# Varying a nanobody against an IS110-family transposase domain

The surface this nanobody covered was mostly helical, with a tryptophan and small hydrophobic side chains set among lysines, arginines and glutamates. It belongs to a transposase IS116/IS110/IS902 C-terminal domain-containing protein from Actinomycetes.

Target sequence: MRGHPGNRAIQELPGVGPTLGAVFVAEIGDVHRFTDPSHLCSWAGLTPKHRESDTVVRRGHITKQGSKLVRWAAVEAIQRQPAGTKISVDRKRIEARRGRNIAKVAAARKLLTLVYYGLRDGQIRALAHHKAAA

Starting nanobody: EVQLVESGGGLVQPGGSLTLSCAASGFTISDDTLAWYRQAPGKKRELVAGISRPGRKVNMDSVKGRFTISRDNAKNSVYLQMNSLRAEDTAVYYCAAPDYEPDFRDYWGQGTLVTVSS

A model of the two together, with the target as the first chain:
């Protein structure tokens, strides 16, 4: 049975199973169209701070179609995180200081960053080092 | 104010069908991700299906091939067509706009009960 190395790699992420992995693969497409993980996260609407929805929305801006489904998948994946993971621990710390919504976005950005590397490289080196240290 | 109102739940026999409706107000659904979740008694809430634009739907494996999410932009409504219902589909079904982009809050309807029983 043929496998997609990137799809297999991202399913090693806690909270990412076959269904959410398929969303990332299908909607992200060729991950190389994004220069780095920050561009993928920004495309998905996962910014470091709350985006002002009334700022600049003009003709000629890149469509966000597909990007909301990727954002939804990233948010859903972090809701399924085990309590002891780095993502879960950091999320709780940020939530205590900056509130639930900011913490959710920060956690989703971390997960999607790992998805980027998994799709690009066919492996996630941070998981390999993190798993060895666990 | 963002509101989601579910309807269409009820009692149905195994193998039967049911259509759930979710009327949205306070925003236009065409550009947002909407989803159906369900929660059986004593269980964690689980994602059932999601939709972000007319051609982009996601169904979880437990309902794949049996449930279909759809929307009607003219009525600002989202639907869940449930076919081949089983006893394990018994749950309260919630319509949601998770991580709504303008304010990053989750919006939930009140829920509608679906009971699959002979």

All structures and binding effects here were computed, so they are plausible guesses rather than measurements. Numbering runs sequentially along each chain, not by an antibody scheme. Each mutant was compared with the parent sequence, meaning the best design up to that point.

## D32H and R105L

D32H with R105L was expected to reduce affinity. In CDR1, Asp32 had formed a salt bridge with target Lys68, while Arg105 in CDR3 had no consistent partner. The mutant could not be placed reliably, leaving its contacts unknown.

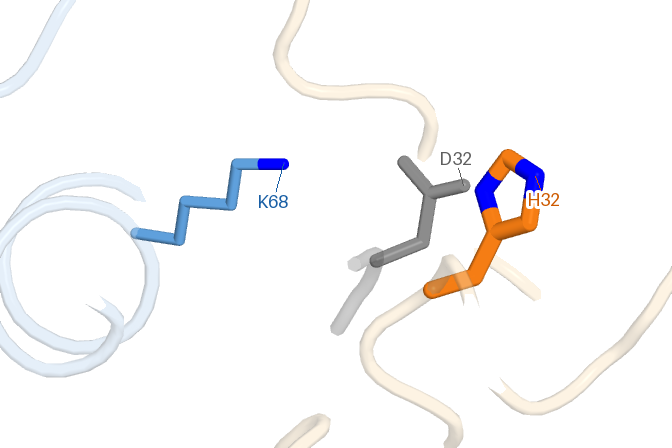
D32H beside target Lys68, with the old side chain gray, the new one orange and the target blue. The close-ups each come from a single predicted structure, whose polar contacts are dashed; the text follows the consensus of the predictions, so the two can differ.

## T33I and G50I

The T33I, G50I mutant was expected to be a stronger binder, and became the parent sequence. In CDR1, Thr33 had rested on target Trp72, whereas Ile33 lay against target Lys68 and Leu69. In CDR2, Gly50 had only grazed the tryptophan, but Ile50 packed against both it and Leu69. The added hydrocarbon probably covered this patch better, outweighing losses elsewhere, including binder Asp61's hydrogen bond to target Thr19.

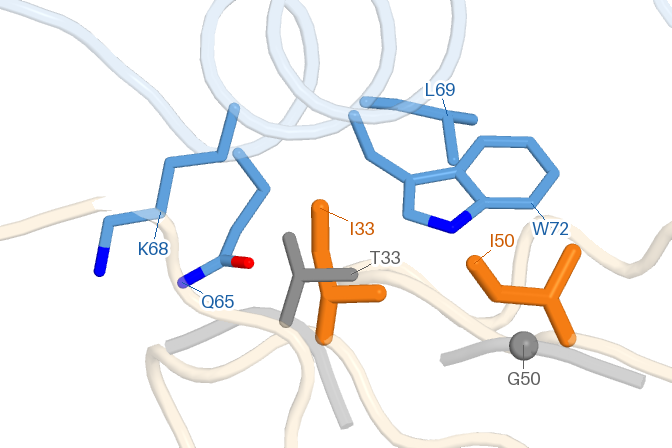
T33I and G50I with target Gln65, Lys68, Leu69 and Trp72.

## Y100D and E101Q

Weaker binding was predicted for Y100D with E101Q, both in CDR3. Tyr100's backbone hydrogen bond to target Arg71 gave way to a salt bridge from Asp100 to target Lys68, and Gln101 lost the glutamate's faint contacts with both. The pose shifted, and the new charge pair apparently did not compensate.

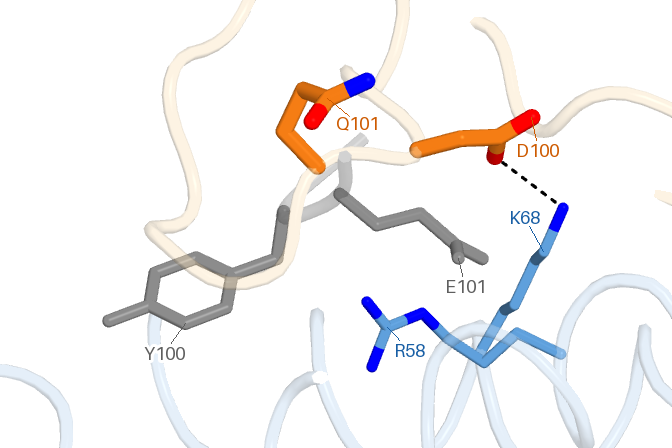
Y100D and E101Q near target Arg58 and Lys68, with the old binder laid onto the new pose.

## I50F, Y100W and F104H

Together, I50F, Y100W and F104H were expected to reduce affinity. Phe50 kept the isoleucine's partners and added target Val23, which binder Val58 stopped touching. Trp100 traded the backbone hydrogen bond for packing against target Arg71, Val75 and Val105, while His104 lost the phenylalanine's contact with Val105. The larger rings may have pushed the nanobody into a less favorable pose.

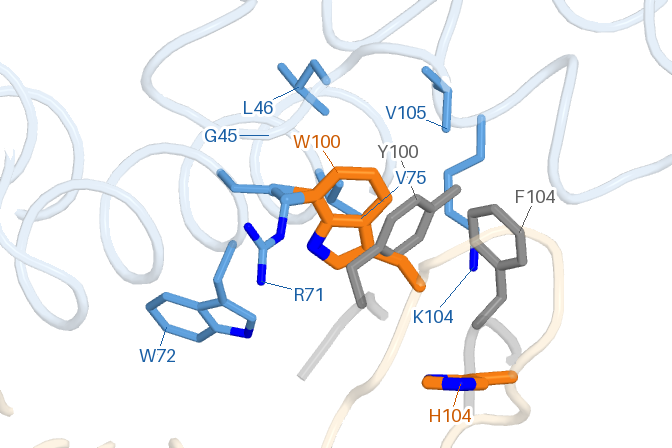
Y100W and F104H with target Arg71, Trp72, Val75 and Val105.

## D31H and I33F

The CDR1 pair D31H and I33F was expected to give a far weaker binder. Asp31 had made backbone hydrogen bonds to target Gln65 and Lys68, beside Ile33's packing site. No trustworthy pose emerged; perhaps a ring fitted poorly where the isoleucine had sat.

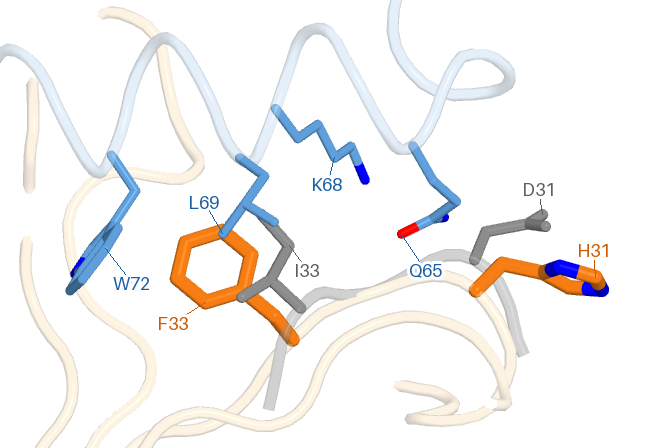
D31H and I33F with target Gln65, Lys68, Leu69 and Trp72.

## I50A and F104Y

I50A with F104Y left predicted affinity about unchanged, and was not kept. Ala50 retained target Trp72 but lost Leu69, and Tyr104 left target Val105 to brush target Arg59. In the shifted pose, binder Ile33 and Tyr100 gained packing on Trp72, possibly offsetting the smaller side chain and binder Tyr37's lost hydrogen bond to that tryptophan.

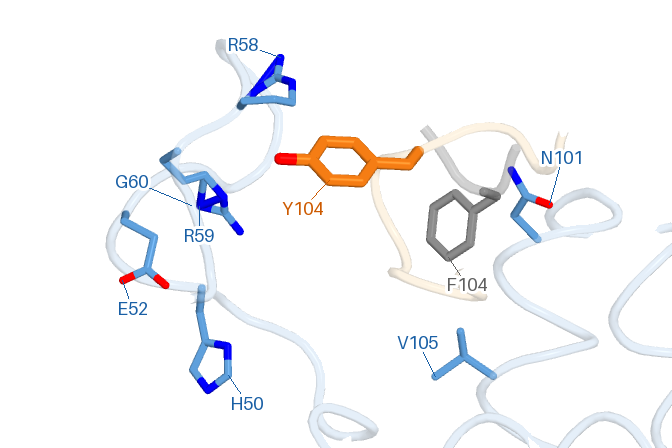
F104Y with target residues including Arg59, Asn101 and Val105.

## Y100E and F104H

Combining Y100E with F104H was expected to reduce affinity. Glu100 lost the backbone hydrogen bond to target Arg71, and His104 exchanged packing on target Val105 for glancing contacts with target Asn101 and Lys104. Binder Asp31 also lost its bond to target Lys68, suggesting that both loops had loosened.

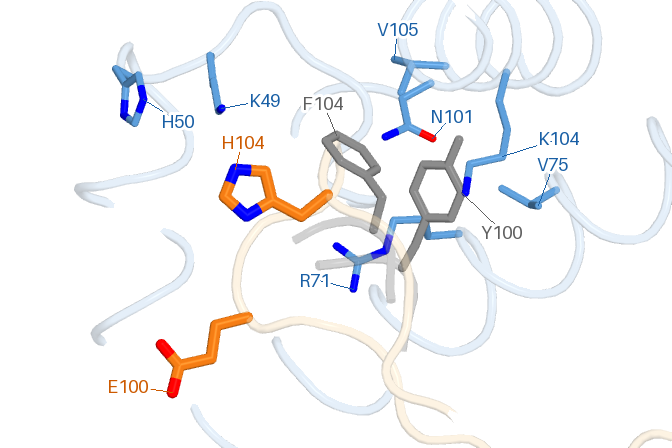
Y100E and F104H near target Arg71, Asn101, Lys104 and Val105.

## D31S, Y100D and E101M

The D31S, Y100D, E101M mutant was expected to be a weaker binder. Ser31 kept the backbone hydrogen bond to target Gln65 but not Lys68, and Asp100 had no lasting partner. Met101 gained packing against target Leu46, Arg71 and Val105, seemingly too little to repay those losses.

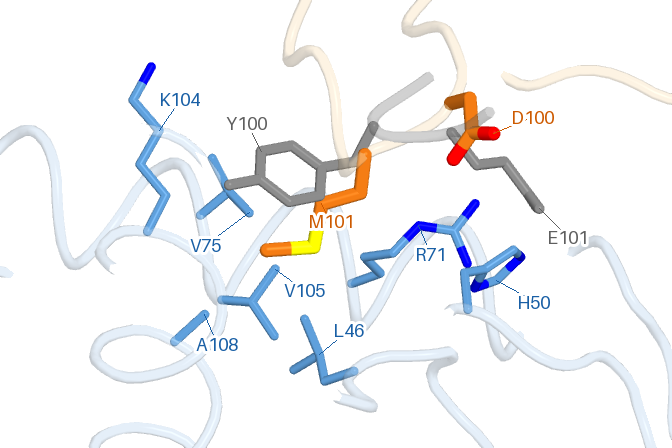
Y100D and E101M with target Leu46, Arg71, Val75 and Val105.

## I33Y and D103G

I33Y with D103G was predicted to lower affinity. Tyr33 met target Lys68 and Leu69 as isoleucine had, but the pose moved and binder Asp31 lost its bond to Lys68, perhaps through crowding. In CDR3, Gly103 gave up only a marginal contact with target Asn101.

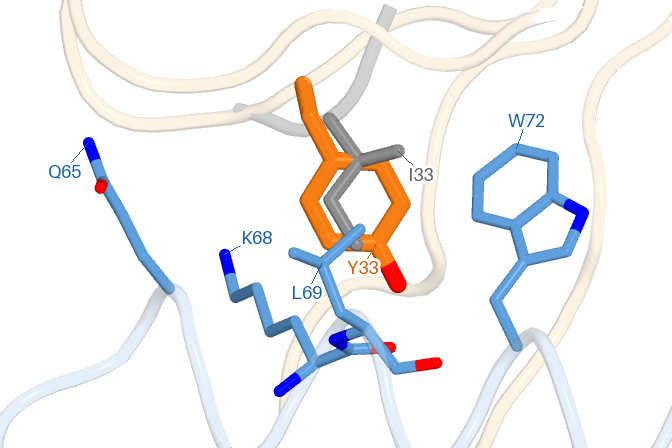
I33Y with target Gln65, Lys68, Leu69 and Trp72.

## P98L, D103S and F104P

A large drop in affinity was expected from P98L, D103S and F104P. Binder Pro98 had rested on target Trp72, Phe104 on target Val105, and Asp103 lightly on target Asn101. The mutant's placement was uncertain, but removing one proline and adding another may have reshaped CDR3.

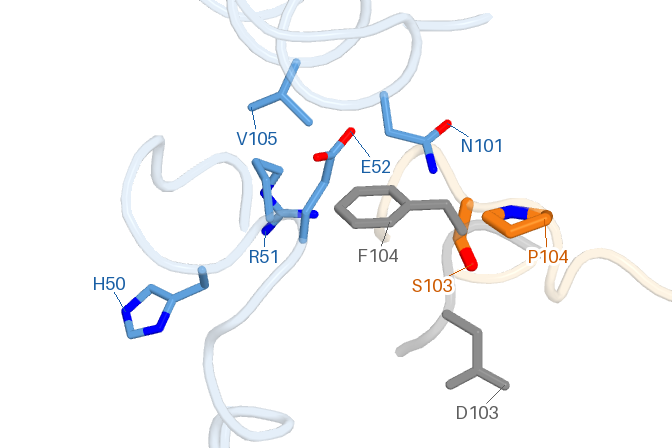
D103S and F104P laid onto the earlier pose, near target His50, Asn101 and Val105.

## D32Q and F104Q

D32Q with F104Q was expected to bind about as well as the parent sequence, which stayed in place. The glutamines lost Asp32's salt bridge to target Lys68 and Phe104's packing on target Val105, suggesting that neither contact was essential.

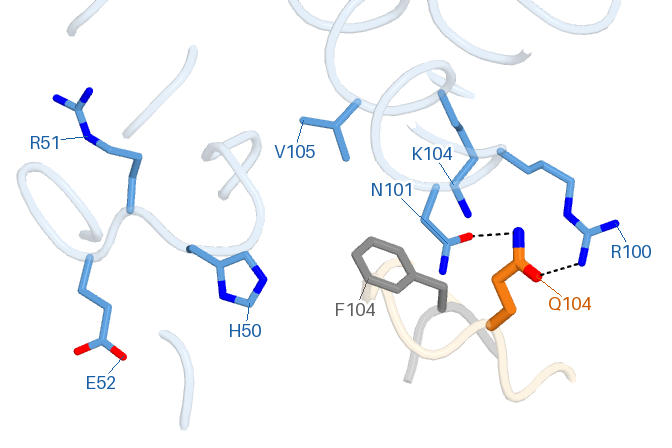
F104Q with target His50, Asn101, Lys104 and Val105.

## I33H and P98M

I33H and P98M were expected to make a much weaker binder. The original residues had covered target Lys68, Leu69 and Trp72, and no dependable pose showed their replacements' contacts. A polar ring and a flexible chain might both have disturbed that hydrophobic fit.

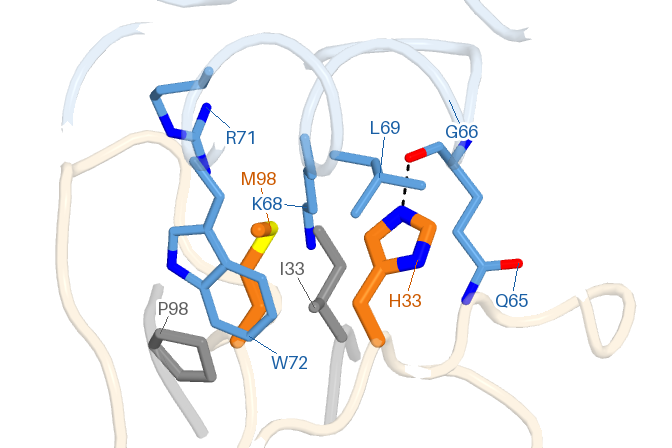
I33H and P98M with target Lys68, Leu69, Arg71 and Trp72.

## P98I and Y100M

P98I with Y100M was expected to reduce affinity. Ile98 still lay on target Trp72, but Met100 lost the backbone hydrogen bond to target Arg71, as did binder Asp31 to target Lys68. Hydrophobicity alone seemed insufficient in this stretch of CDR3.

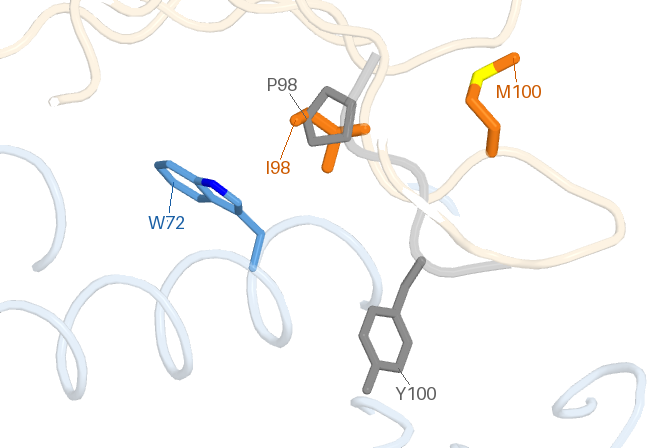
P98I and Y100M by target Trp72, with the old binder laid onto the new pose.

## N59Y and P102A

Predicted binding hardly moved with N59Y and P102A, and neither was carried forward. Tyr59 in CDR2 skimmed target Thr19 just as asparagine had, and binder position 102 had no regular contact before or after.

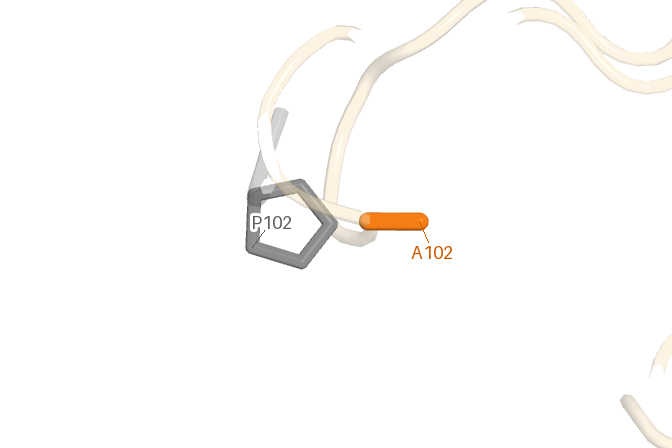
P102A, with the old binder laid onto the new pose and no target residue close enough to draw.

## P98W, Y100E and P102M

The P98W, Y100E, P102M mutant was expected to be a far weaker binder. In the parent sequence, Pro98 had sat against target Trp72 and Tyr100 had made a backbone hydrogen bond to target Arg71, while Pro102 had no lasting partner. The new contacts could not be modelled reliably, though a bulky tryptophan and the loss of two prolines may have distorted CDR3.

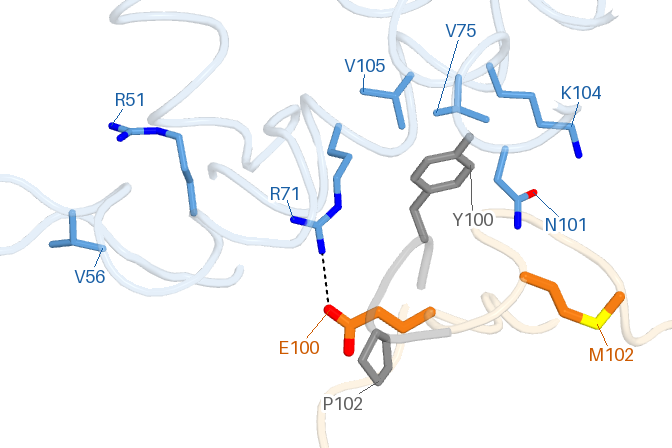
Y100E and P102M with target residues including Arg71, Val75 and Val105.

## R53D, P54E and E101G

R53D, P54E and E101G were expected to enhance affinity, and all entered the parent sequence. In CDR2, Arg53 had leaned on target Gln65; Asp53 instead formed a salt bridge with target Lys68. Glu54, replacing an unengaged proline, took over Gln65 and hydrogen-bonded to the backbone of target Gly66. Gly101 kept only a faint contact with target Arg71.

As the pose shifted, binder Tyr100 gained packing on target Trp72 and hydrogen bonds to target Glu76 and Gln79. Better charge matching or a more flexible CDR3 could have contributed, but no edit was tested alone.

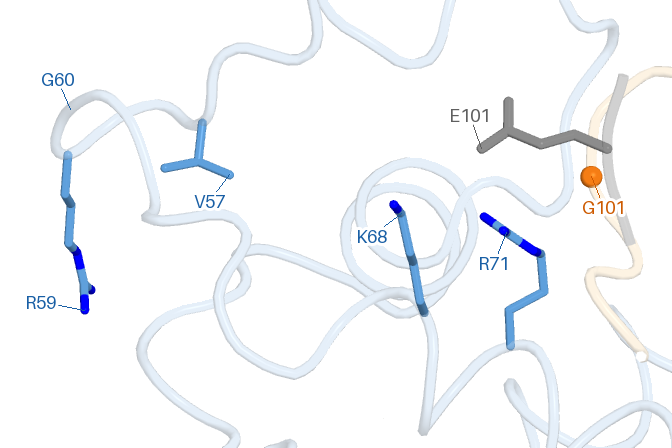
E101G with target residues including Arg59, Lys68 and Arg71.

## E54Y and F104H

E54Y with F104H was expected to give a stronger binder, and both edits were kept. Tyr54 stayed against target Gln65 but hydrogen-bonded to target Glu27 in place of Gly66. Binder Phe104 had lain against target Val75, Asn101, Lys104 and Val105, of which His104 retained only Asn101, and binder Asp53 lost its salt bridge. A neutral tyrosine may have suited the neighborhood of Glu27 better than another acid, but with so much lost, the contacts did not fully explain the gain.

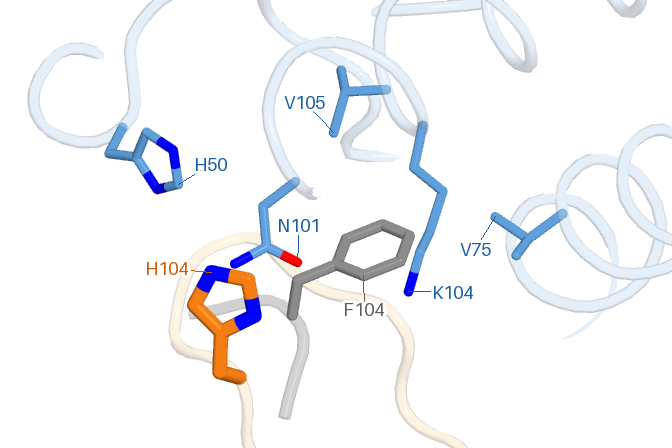
F104H with target His50, Val75, Asn101, Lys104 and Val105.

## What this target wants from a binder

The best design carried T33I, G50I, R53D, P54Y, E101G and F104H. Its interface was modelled with confidence, and it was expected to be a far stronger binder than the start.

Final nanobody: EVQLVESGGGLVQPGGSLTLSCAASGFTISDDILAWYRQAPGKKRELVAIISDYGRKVNMDSVKGRFTISRDNAKNSVYLQMNSLRAEDTAVYYCAAPDYGPDHRDYWGQGTLVTVSS

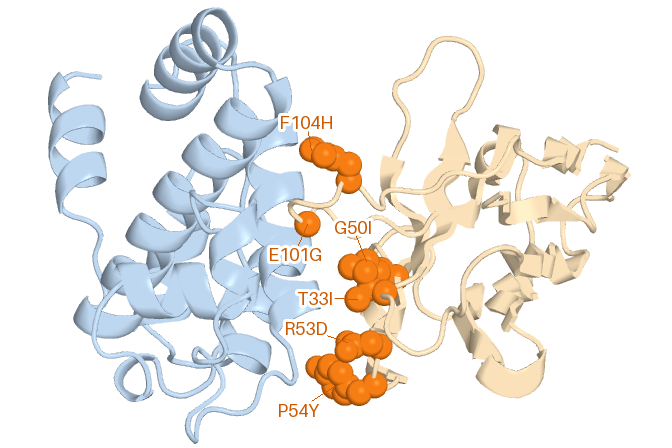
The final complex, with the target pale blue, the binder pale orange and side chains that differ from the start as orange spheres.

The predictions favored surrounding target Trp72 and Leu69 with compact hydrophobic side chains: binder Ile33, Leu47, Ile50 and Pro98. Binder Tyr37 and Tyr100 also met the tryptophan while hydrogen-bonding to target Glu76. Around that core, polar groups were matched, binder Asp99 with target Arg71, and binder Tyr54 and Arg56 with target Glu27.

Binder positions 59, 102 and 104 appeared more tolerant. The predictions argued against rings at binder position 33 and against replacing Pro98 or Tyr100: every such mutant was expected to bind more weakly, although each carried more than one edit.